Antibody Mutations Against a DUF493 Protein

The target is a DUF493 domain-containing protein from Spirochaetaceae, possibly just one domain of it, and the binder is an antibody Fv.

Target sequence: MKQELQFPLIYDLRVIYGGVATEGISKITRLLKDLSIECCNEVIKPGGKPNLSRLAFSITLISKEQMDSLYSNLNSVPGIKWAT

Starting heavy and light chains: VH: DVQLQESGPSLVKPSQTLSLTCSVTGDLIIRNPWSWIRKFPGNRLEYMGYVYGEDSTYYNPSLKSRISITRDTSKNQYYLDLNSVTTEDTATYYCANNLGRYWGQGTLVTVSA VL: DIVLTQSPATLSVTPGNSVSLSCRASQSIDDELHWYQQKSHESPRLLIKYATQSLSGIPSRFSGSGSGTDFTLSINSVETEDFGMYFCQQIFDVTLTFGGGTKLEIK

The two are predicted to dock like this:
């Protein structure tokens, strides 16, 4: 039933951003840098619209504390509609 | 270890409001999108909506004027209110996190006169 | 809304054999598809995320493939504990939707 995450792990962070993709990438990569989270790839996913971008980030998470910090800070970033 | 548990009435009369609580342990609700999903008789699943962060919510358009999803961070709980229910709202209701890694056990709610 | 059509509705299999379950989307959803298992009297269990990505704790006999509109969940050498319902879910659109499910049952 329950599935525990094992750290460190490479995490596929997916974000729906209500705006231009380059703006969303800039905001999220700055946040990742501020949290000392290694990001090795940023991708603009297909199917976006001028005011709705679909973004993916390959990040390395080293602890549950780091993951918790990421999600806490993500929900305060202006423009994020959904993050998983 | 993250655990979710639904609570609320198992029987609701038509035209009333269905109110459910999801209690979360092992994580803080502010950190993730937290969802309500229901399963109808006949195994059809419907995504109802979510609450995310301080003031971000999404509601399935099929439910838009009837649904409210709220949270209380001090209790680490989030809530479903579904107004003006009919027998067609009879279903098993689940709380779950956005990614679908964690689900509650589900609670059967029957809408009957 | 994005419609997900799962087929077959029921799939009968003898344990030890392999099966494939289909999910087709009404429009391209890239890789934004999850697969769930739900056994009787249990909550759904996430098996595969983003069409192909495995999860820790899920048996390796489960694998996902596809992108765009056609997706497949494969179960190599079905075990008795695998019987139950299987659902696909798209997360491409903010209005999330599920497929109608495939029942996997013993032959």

The site spans a helical stretch of the target from K64 to N75, strands bearing D12, R14, R54 and W82, and loop residues including K45 and T84. Numbering runs sequentially along each chain. All structures, contacts and binding outcomes here are computed, and none has been tested by experiment.

1. Q: Do heavy N32Y and Y52W together damage predicted binding? A: They don't; it improves, and both are kept. In CDR-H1, N32 only grazes target Y71, whereas Y32 packs against it and hydrogen-bonds to target D68. In CDR-H2, Y52 lies against target N75 and I80. Tryptophan gives up the tyrosine's hydrogen bond to the N75 backbone but also reaches target L74, W82 and A83. Larger rings plausibly cover this partly hydrophobic surface more fully, though neither mutation can be credited alone.

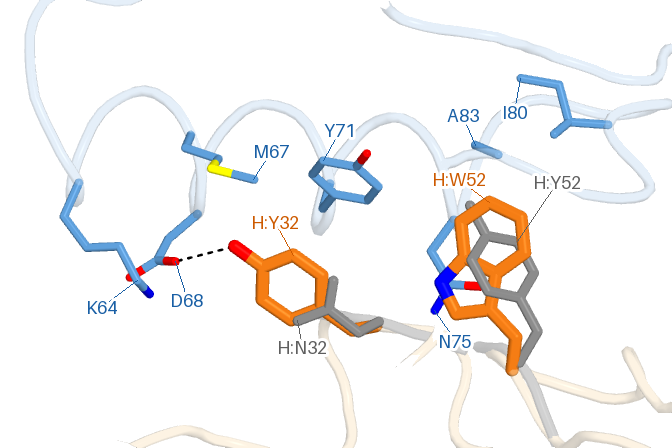
Heavy N32Y and Y52W near target D68, Y71, N75 and I80, with old side chains gray, new ones orange and target residues blue. These views use one predicted model apiece and draw its polar contacts as dashes; some don't hold up in repeat predictions, and the text doesn't count them.

2. Q: Is the heavy G53A mutant predicted to bind less well than the best design so far? A: No, about as well, and glycine stays. The backbone of G53, in CDR-H2, hydrogen-bonds to target N75, while alanine makes only glancing contact there. That bond seems to contribute little, and the added methyl group finds no substantial packing.

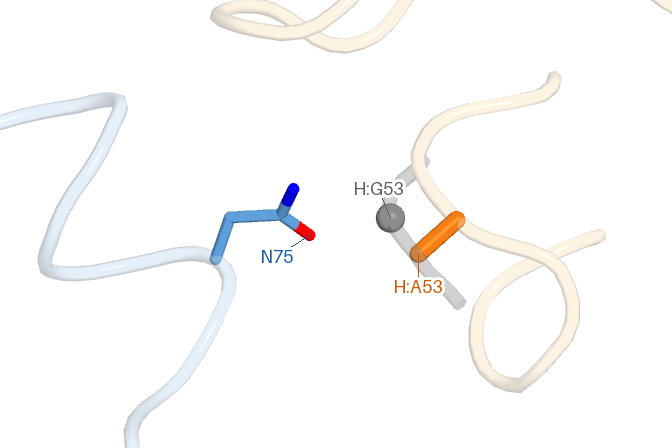
Heavy G53A beside target N75.

3. Q: In which direction does heavy L99I push predicted binding? A: It stays about level, so leucine remains. Both side chains pack against target T84 from CDR-H3. They share the same size and hydrophobic character, and this contact appears indifferent to where the chain branches.

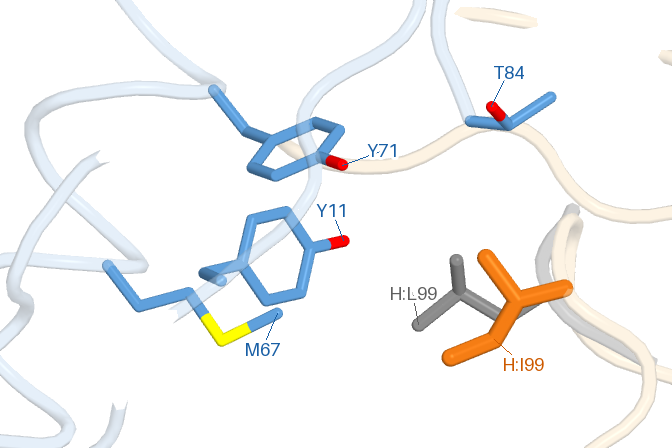
Heavy L99I with target Y11, M67, Y71 and T84.

4. Q: Does light D31Q harm predicted binding? A: It does, and the mutation is dropped. D31, in CDR-L1, forms salt bridges with target R14 and K45, while neutral glutamine holds no lasting contact. New contacts elsewhere, including a salt bridge from light D93 to target K49, do not make up the difference. This basic patch probably calls for a negative charge, with polarity alone falling short.

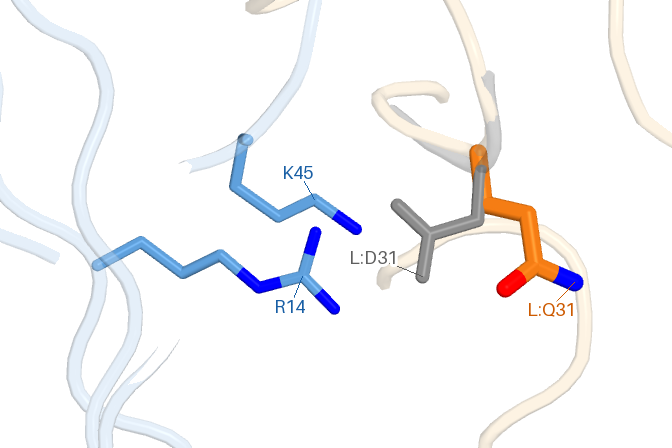
Light D31Q with target R14 and K45.

5. Q: Does the light Y50D mutant bind less well in the model than the best design so far? A: Yes, less well, so tyrosine stays. From CDR-L2, Y50 packs against target D12 and R14 and hydrogen-bonds to target T84. Aspartate gains a salt bridge with R14, but loses the packing and hydrogen bond and brings its charge close to the like-charged D12. On this mixed-charge surface, a neutral ring seems worth more than the new ion pair.

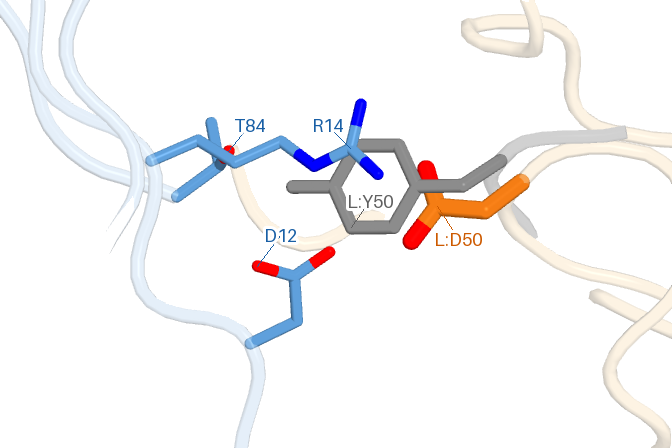
Light Y50D with target D12, R14 and T84.

6. Q: Which way does heavy R31H move predicted binding? A: Upward, and it is carried forward. In CDR-H1, R31 packs against target D68 and S72 and forms a salt bridge with D68. Histidine gives up the bridge, keeps the D68 packing and hydrogen-bonds to S72. Next door, heavy Y32 gains contacts with target M67 and D68. The compact ring may let the loop settle more closely against the helix.

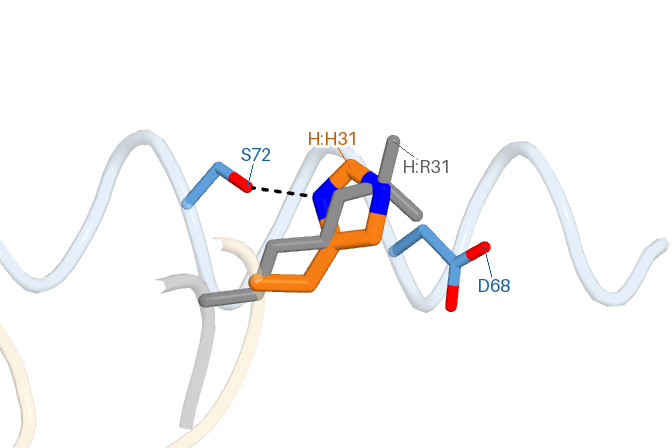
Heavy R31H with target D68 and S72.

7. Q: Do heavy W34N and light T95D together weaken predicted binding? A: They do, and neither is kept. Neither position, in CDR-H1 and CDR-L3 respectively, touches the target consistently before or after. Yet heavy Y32 loses its packing against target M67 and its hydrogen bonds to target D68. Removing the bulky tryptophan may unsettle the support for CDR-H1, but this is an inference, and the aspartate could also be responsible.

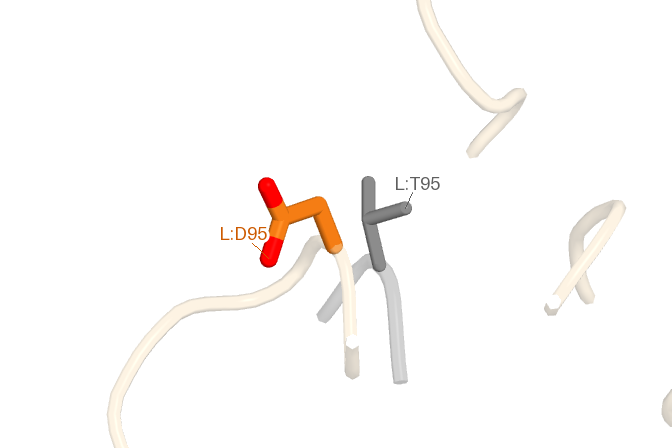
Light T95D, with no target residue near enough to draw.

8. Q: Is the heavy S56N mutant expected to bind less well than the best design so far? A: No, it is predicted to bind better, and it takes over. Serine at this CDR-H2 position hydrogen-bonds to target N75. Asparagine keeps that link and adds one to the backbone of target K81. Its longer amide side chain can both donate and accept hydrogen bonds, which probably lets it bridge helix and strand.

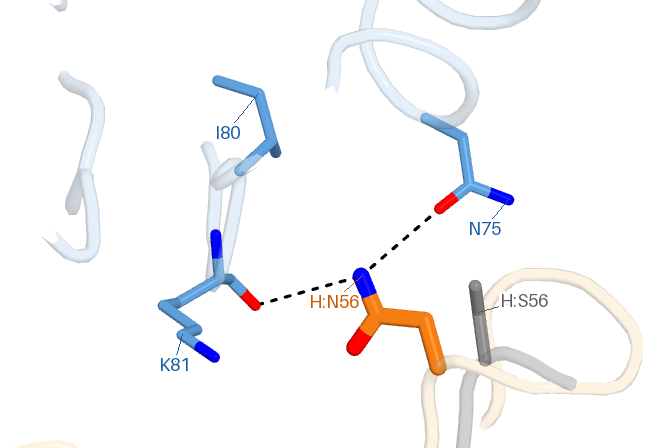
Heavy S56N with target N75, I80 and K81.

9. Q: In which direction do heavy D27E, I30V and Y102H together push predicted binding? A: Upward, and all three are kept. In CDR-H1, E27 retains the salt bridge with target K64 and still sits near the like-charged D68, while V30, like isoleucine, only brushes target S72. In CDR-H3, H102 grazes target E4, where tyrosine also grazes Q3 and L5. Elsewhere, heavy L99 gains packing against target Y71 and light I91 against target T84, while heavy N98 loses its contacts with target W82 and A83. The mutated residues' own contacts do not explain the gain.

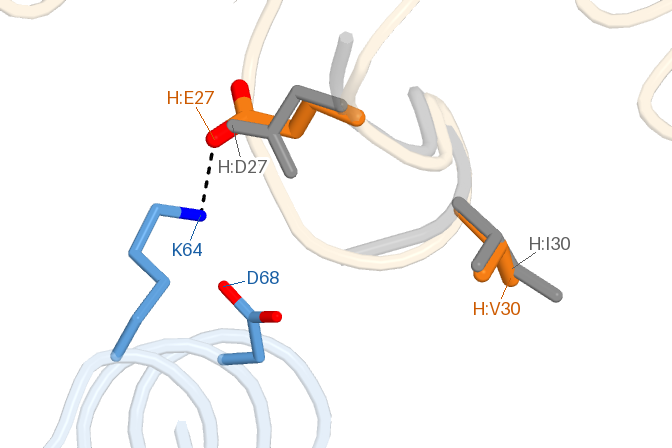
Heavy D27E and I30V with target K64 and D68.

10. Q: Does light Y50K damage predicted binding? A: It does; tyrosine is retained. Lysine hydrogen-bonds to the backbone of target D12 and still packs against target R14, but places a positive charge beside that arginine and loses the bond to target T84. Light D31 also loses its salt bridge with target K45. As with aspartate, a charge here seems to meet a repelling neighbor while sacrificing tyrosine's reach.

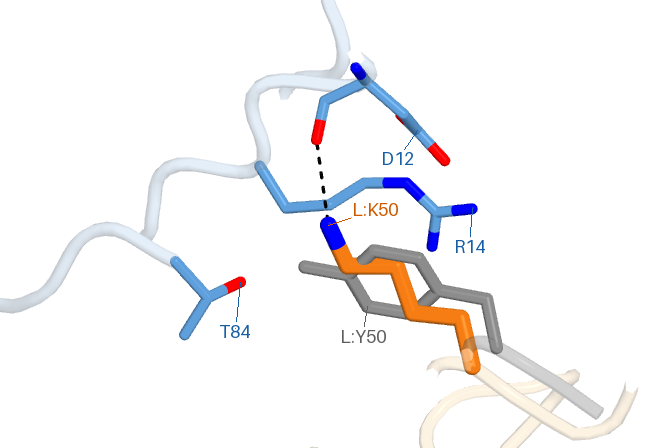
Light Y50K with target D12, R14 and T84.

11. Q: Is the light F92I mutant predicted to bind less well than the best design so far? A: Yes, so it is set aside. In CDR-L3, F92 packs against target G47 and R54, and its backbone hydrogen-bonds to R54. Isoleucine keeps only the R54 packing. A flat ring suits a surface formed by glycine and arginine, and the branched replacement may fit it awkwardly, although contacts also shift elsewhere.

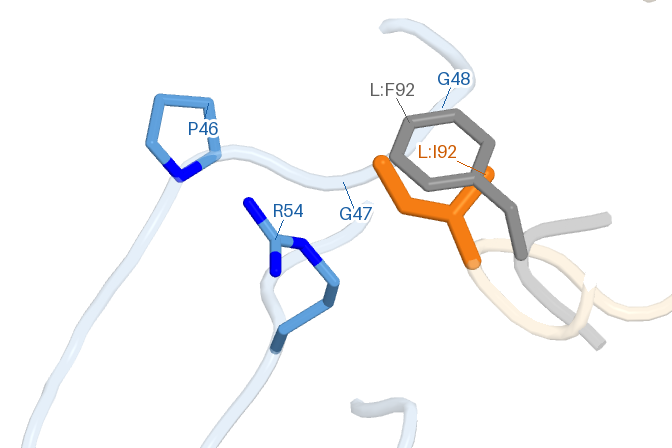
Light F92I with target P46, G47, G48 and R54.

12. Q: Which way do light F92A and L96R together move predicted binding? A: It stays roughly where it is, and neither is adopted. Alanine loses the same contacts with target G47 and R54 as isoleucine does, so those losses alone may not explain the previous result. Also in CDR-L3, R96 packs against target W82, as leucine does. Arginine can lie favorably against an aromatic ring and might offset a cost at light 92, or alanine may simply be easier to accommodate than isoleucine.

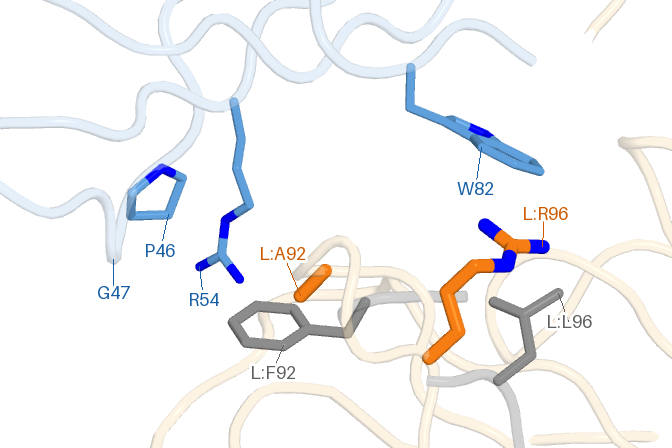
Light F92A and L96R with target P46, G47, R54 and W82.

13. Q: Do heavy L99M and light D31W together harm predicted binding? A: They do, severely, and both are discarded. Methionine preserves leucine's packing against target Y71 and T84, but tryptophan forfeits the salt bridges with target R14 and K45 and finds no stable contact. Heavy W52 also loses target W82, and heavy N56 loses its bonds to target N75 and K81. Given the D31Q result, the missing charge is a likely contributor, though methionine may share the blame.

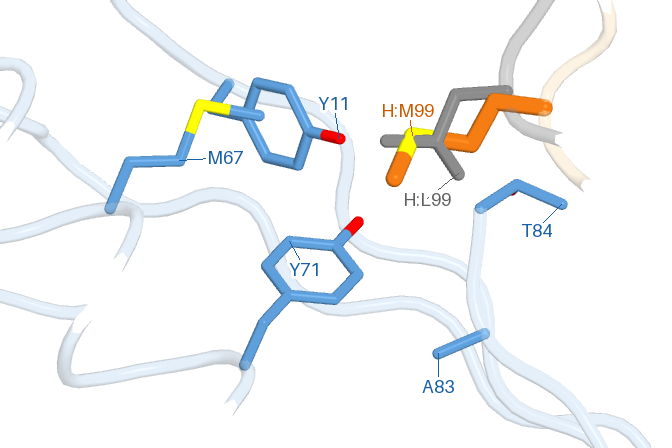
Heavy L99M with target Y11, M67, Y71, A83 and T84.

14. Q: Does the mutant with heavy H31F, Y32F and H102Y bind less well in the model than the best design so far? A: Yes, far less well, and none is kept. Both phenylalanines pack against the target helix, but the hydrogen bonds from heavy 31 to target S72 and from heavy 32 to target D68 vanish. The restored Y102 only skims target E4 and L5. Covering these polar groups without supplying bonding partners is probably costly, although the three effects cannot be separated.

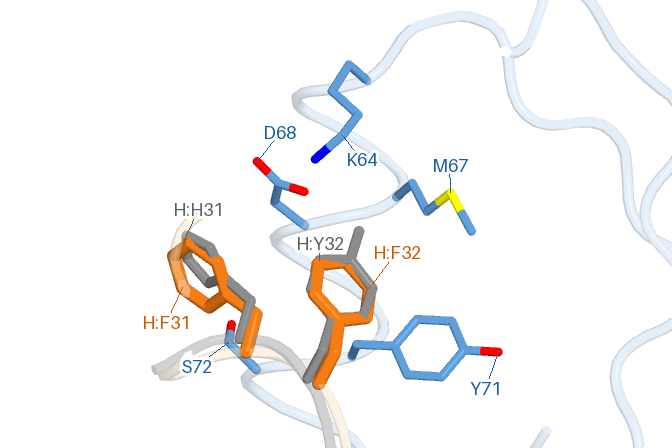
Heavy H31F and Y32F with target K64, M67, D68, Y71 and S72.

15. Q: In which direction do heavy N56R and light Y50L together push predicted binding? A: Downward, so both are left out. Arginine hydrogen-bonds to the backbone of target N75, V77 and I80, but loses asparagine's link to target K81. Leucine keeps the packing against target D12 and R14, yet has no hydroxyl for target T84. Every replacement tried for light Y50 loses that bond, which suggests it matters, though arginine may also contribute here.

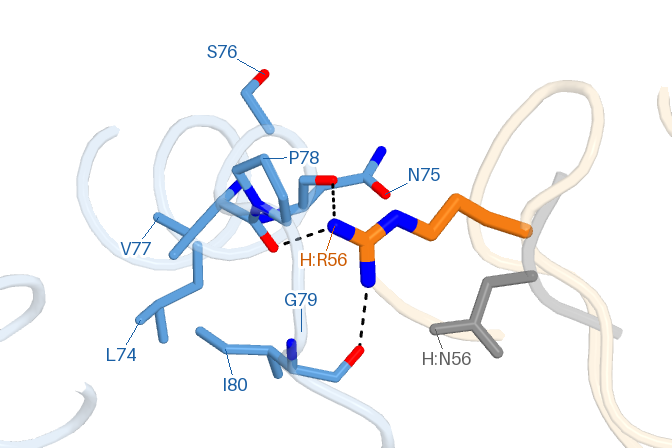
Heavy N56R with target N75, V77, I80 and their neighbors.

The best design overall is mutant 9, predicted to bind far better than the start. It carries heavy D27E, I30V, R31H, N32Y, Y52W, S56N and Y102H, with the light chain unchanged.

Final sequences: VH: DVQLQESGPSLVKPSQTLSLTCSVTGELIVHYPWSWIRKFPGNRLEYMGYVWGEDNTYYNPSLKSRISITRDTSKNQYYLDLNSVTTEDTATYYCANNLGRHWGQGTLVTVSA VL: DIVLTQSPATLSVTPGNSVSLSCRASQSIDDELHWYQQKSHESPRLLIKYATQSLSGIPSRFSGSGSGTDFTLSINSVETEDFGMYFCQQIFDVTLTFGGGTKLEIK

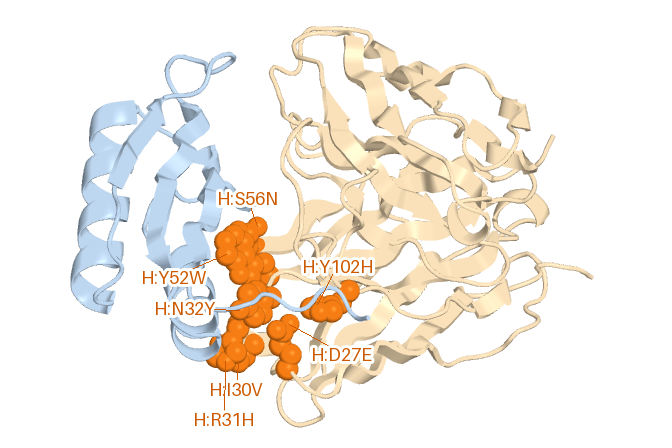
The whole final complex, with the target pale blue, the binder pale orange and side chains that differ from the start as orange spheres.

Against the target helix, the predictions favor rings that also hydrogen-bond: heavy H31 for target S72 and heavy Y32 for target D68. They favor a broad aromatic at heavy 52 over target L74, I80 and W82, and an amide at heavy 56 linking target N75 and K81. Leucine and isoleucine serve about equally at heavy 99.

On the light chain, they favor an acid at 31 for target R14 and K45, tyrosine at 50 for target D12, R14 and T84, and phenylalanine over isoleucine at 92. The changes to avoid, by these predictions, are removing the charge at light 31, placing either charge at light 50 and, less certainly, stripping the polar groups from heavy 31 and 32 or altering nearby residues such as heavy W34 just because they do not touch the target.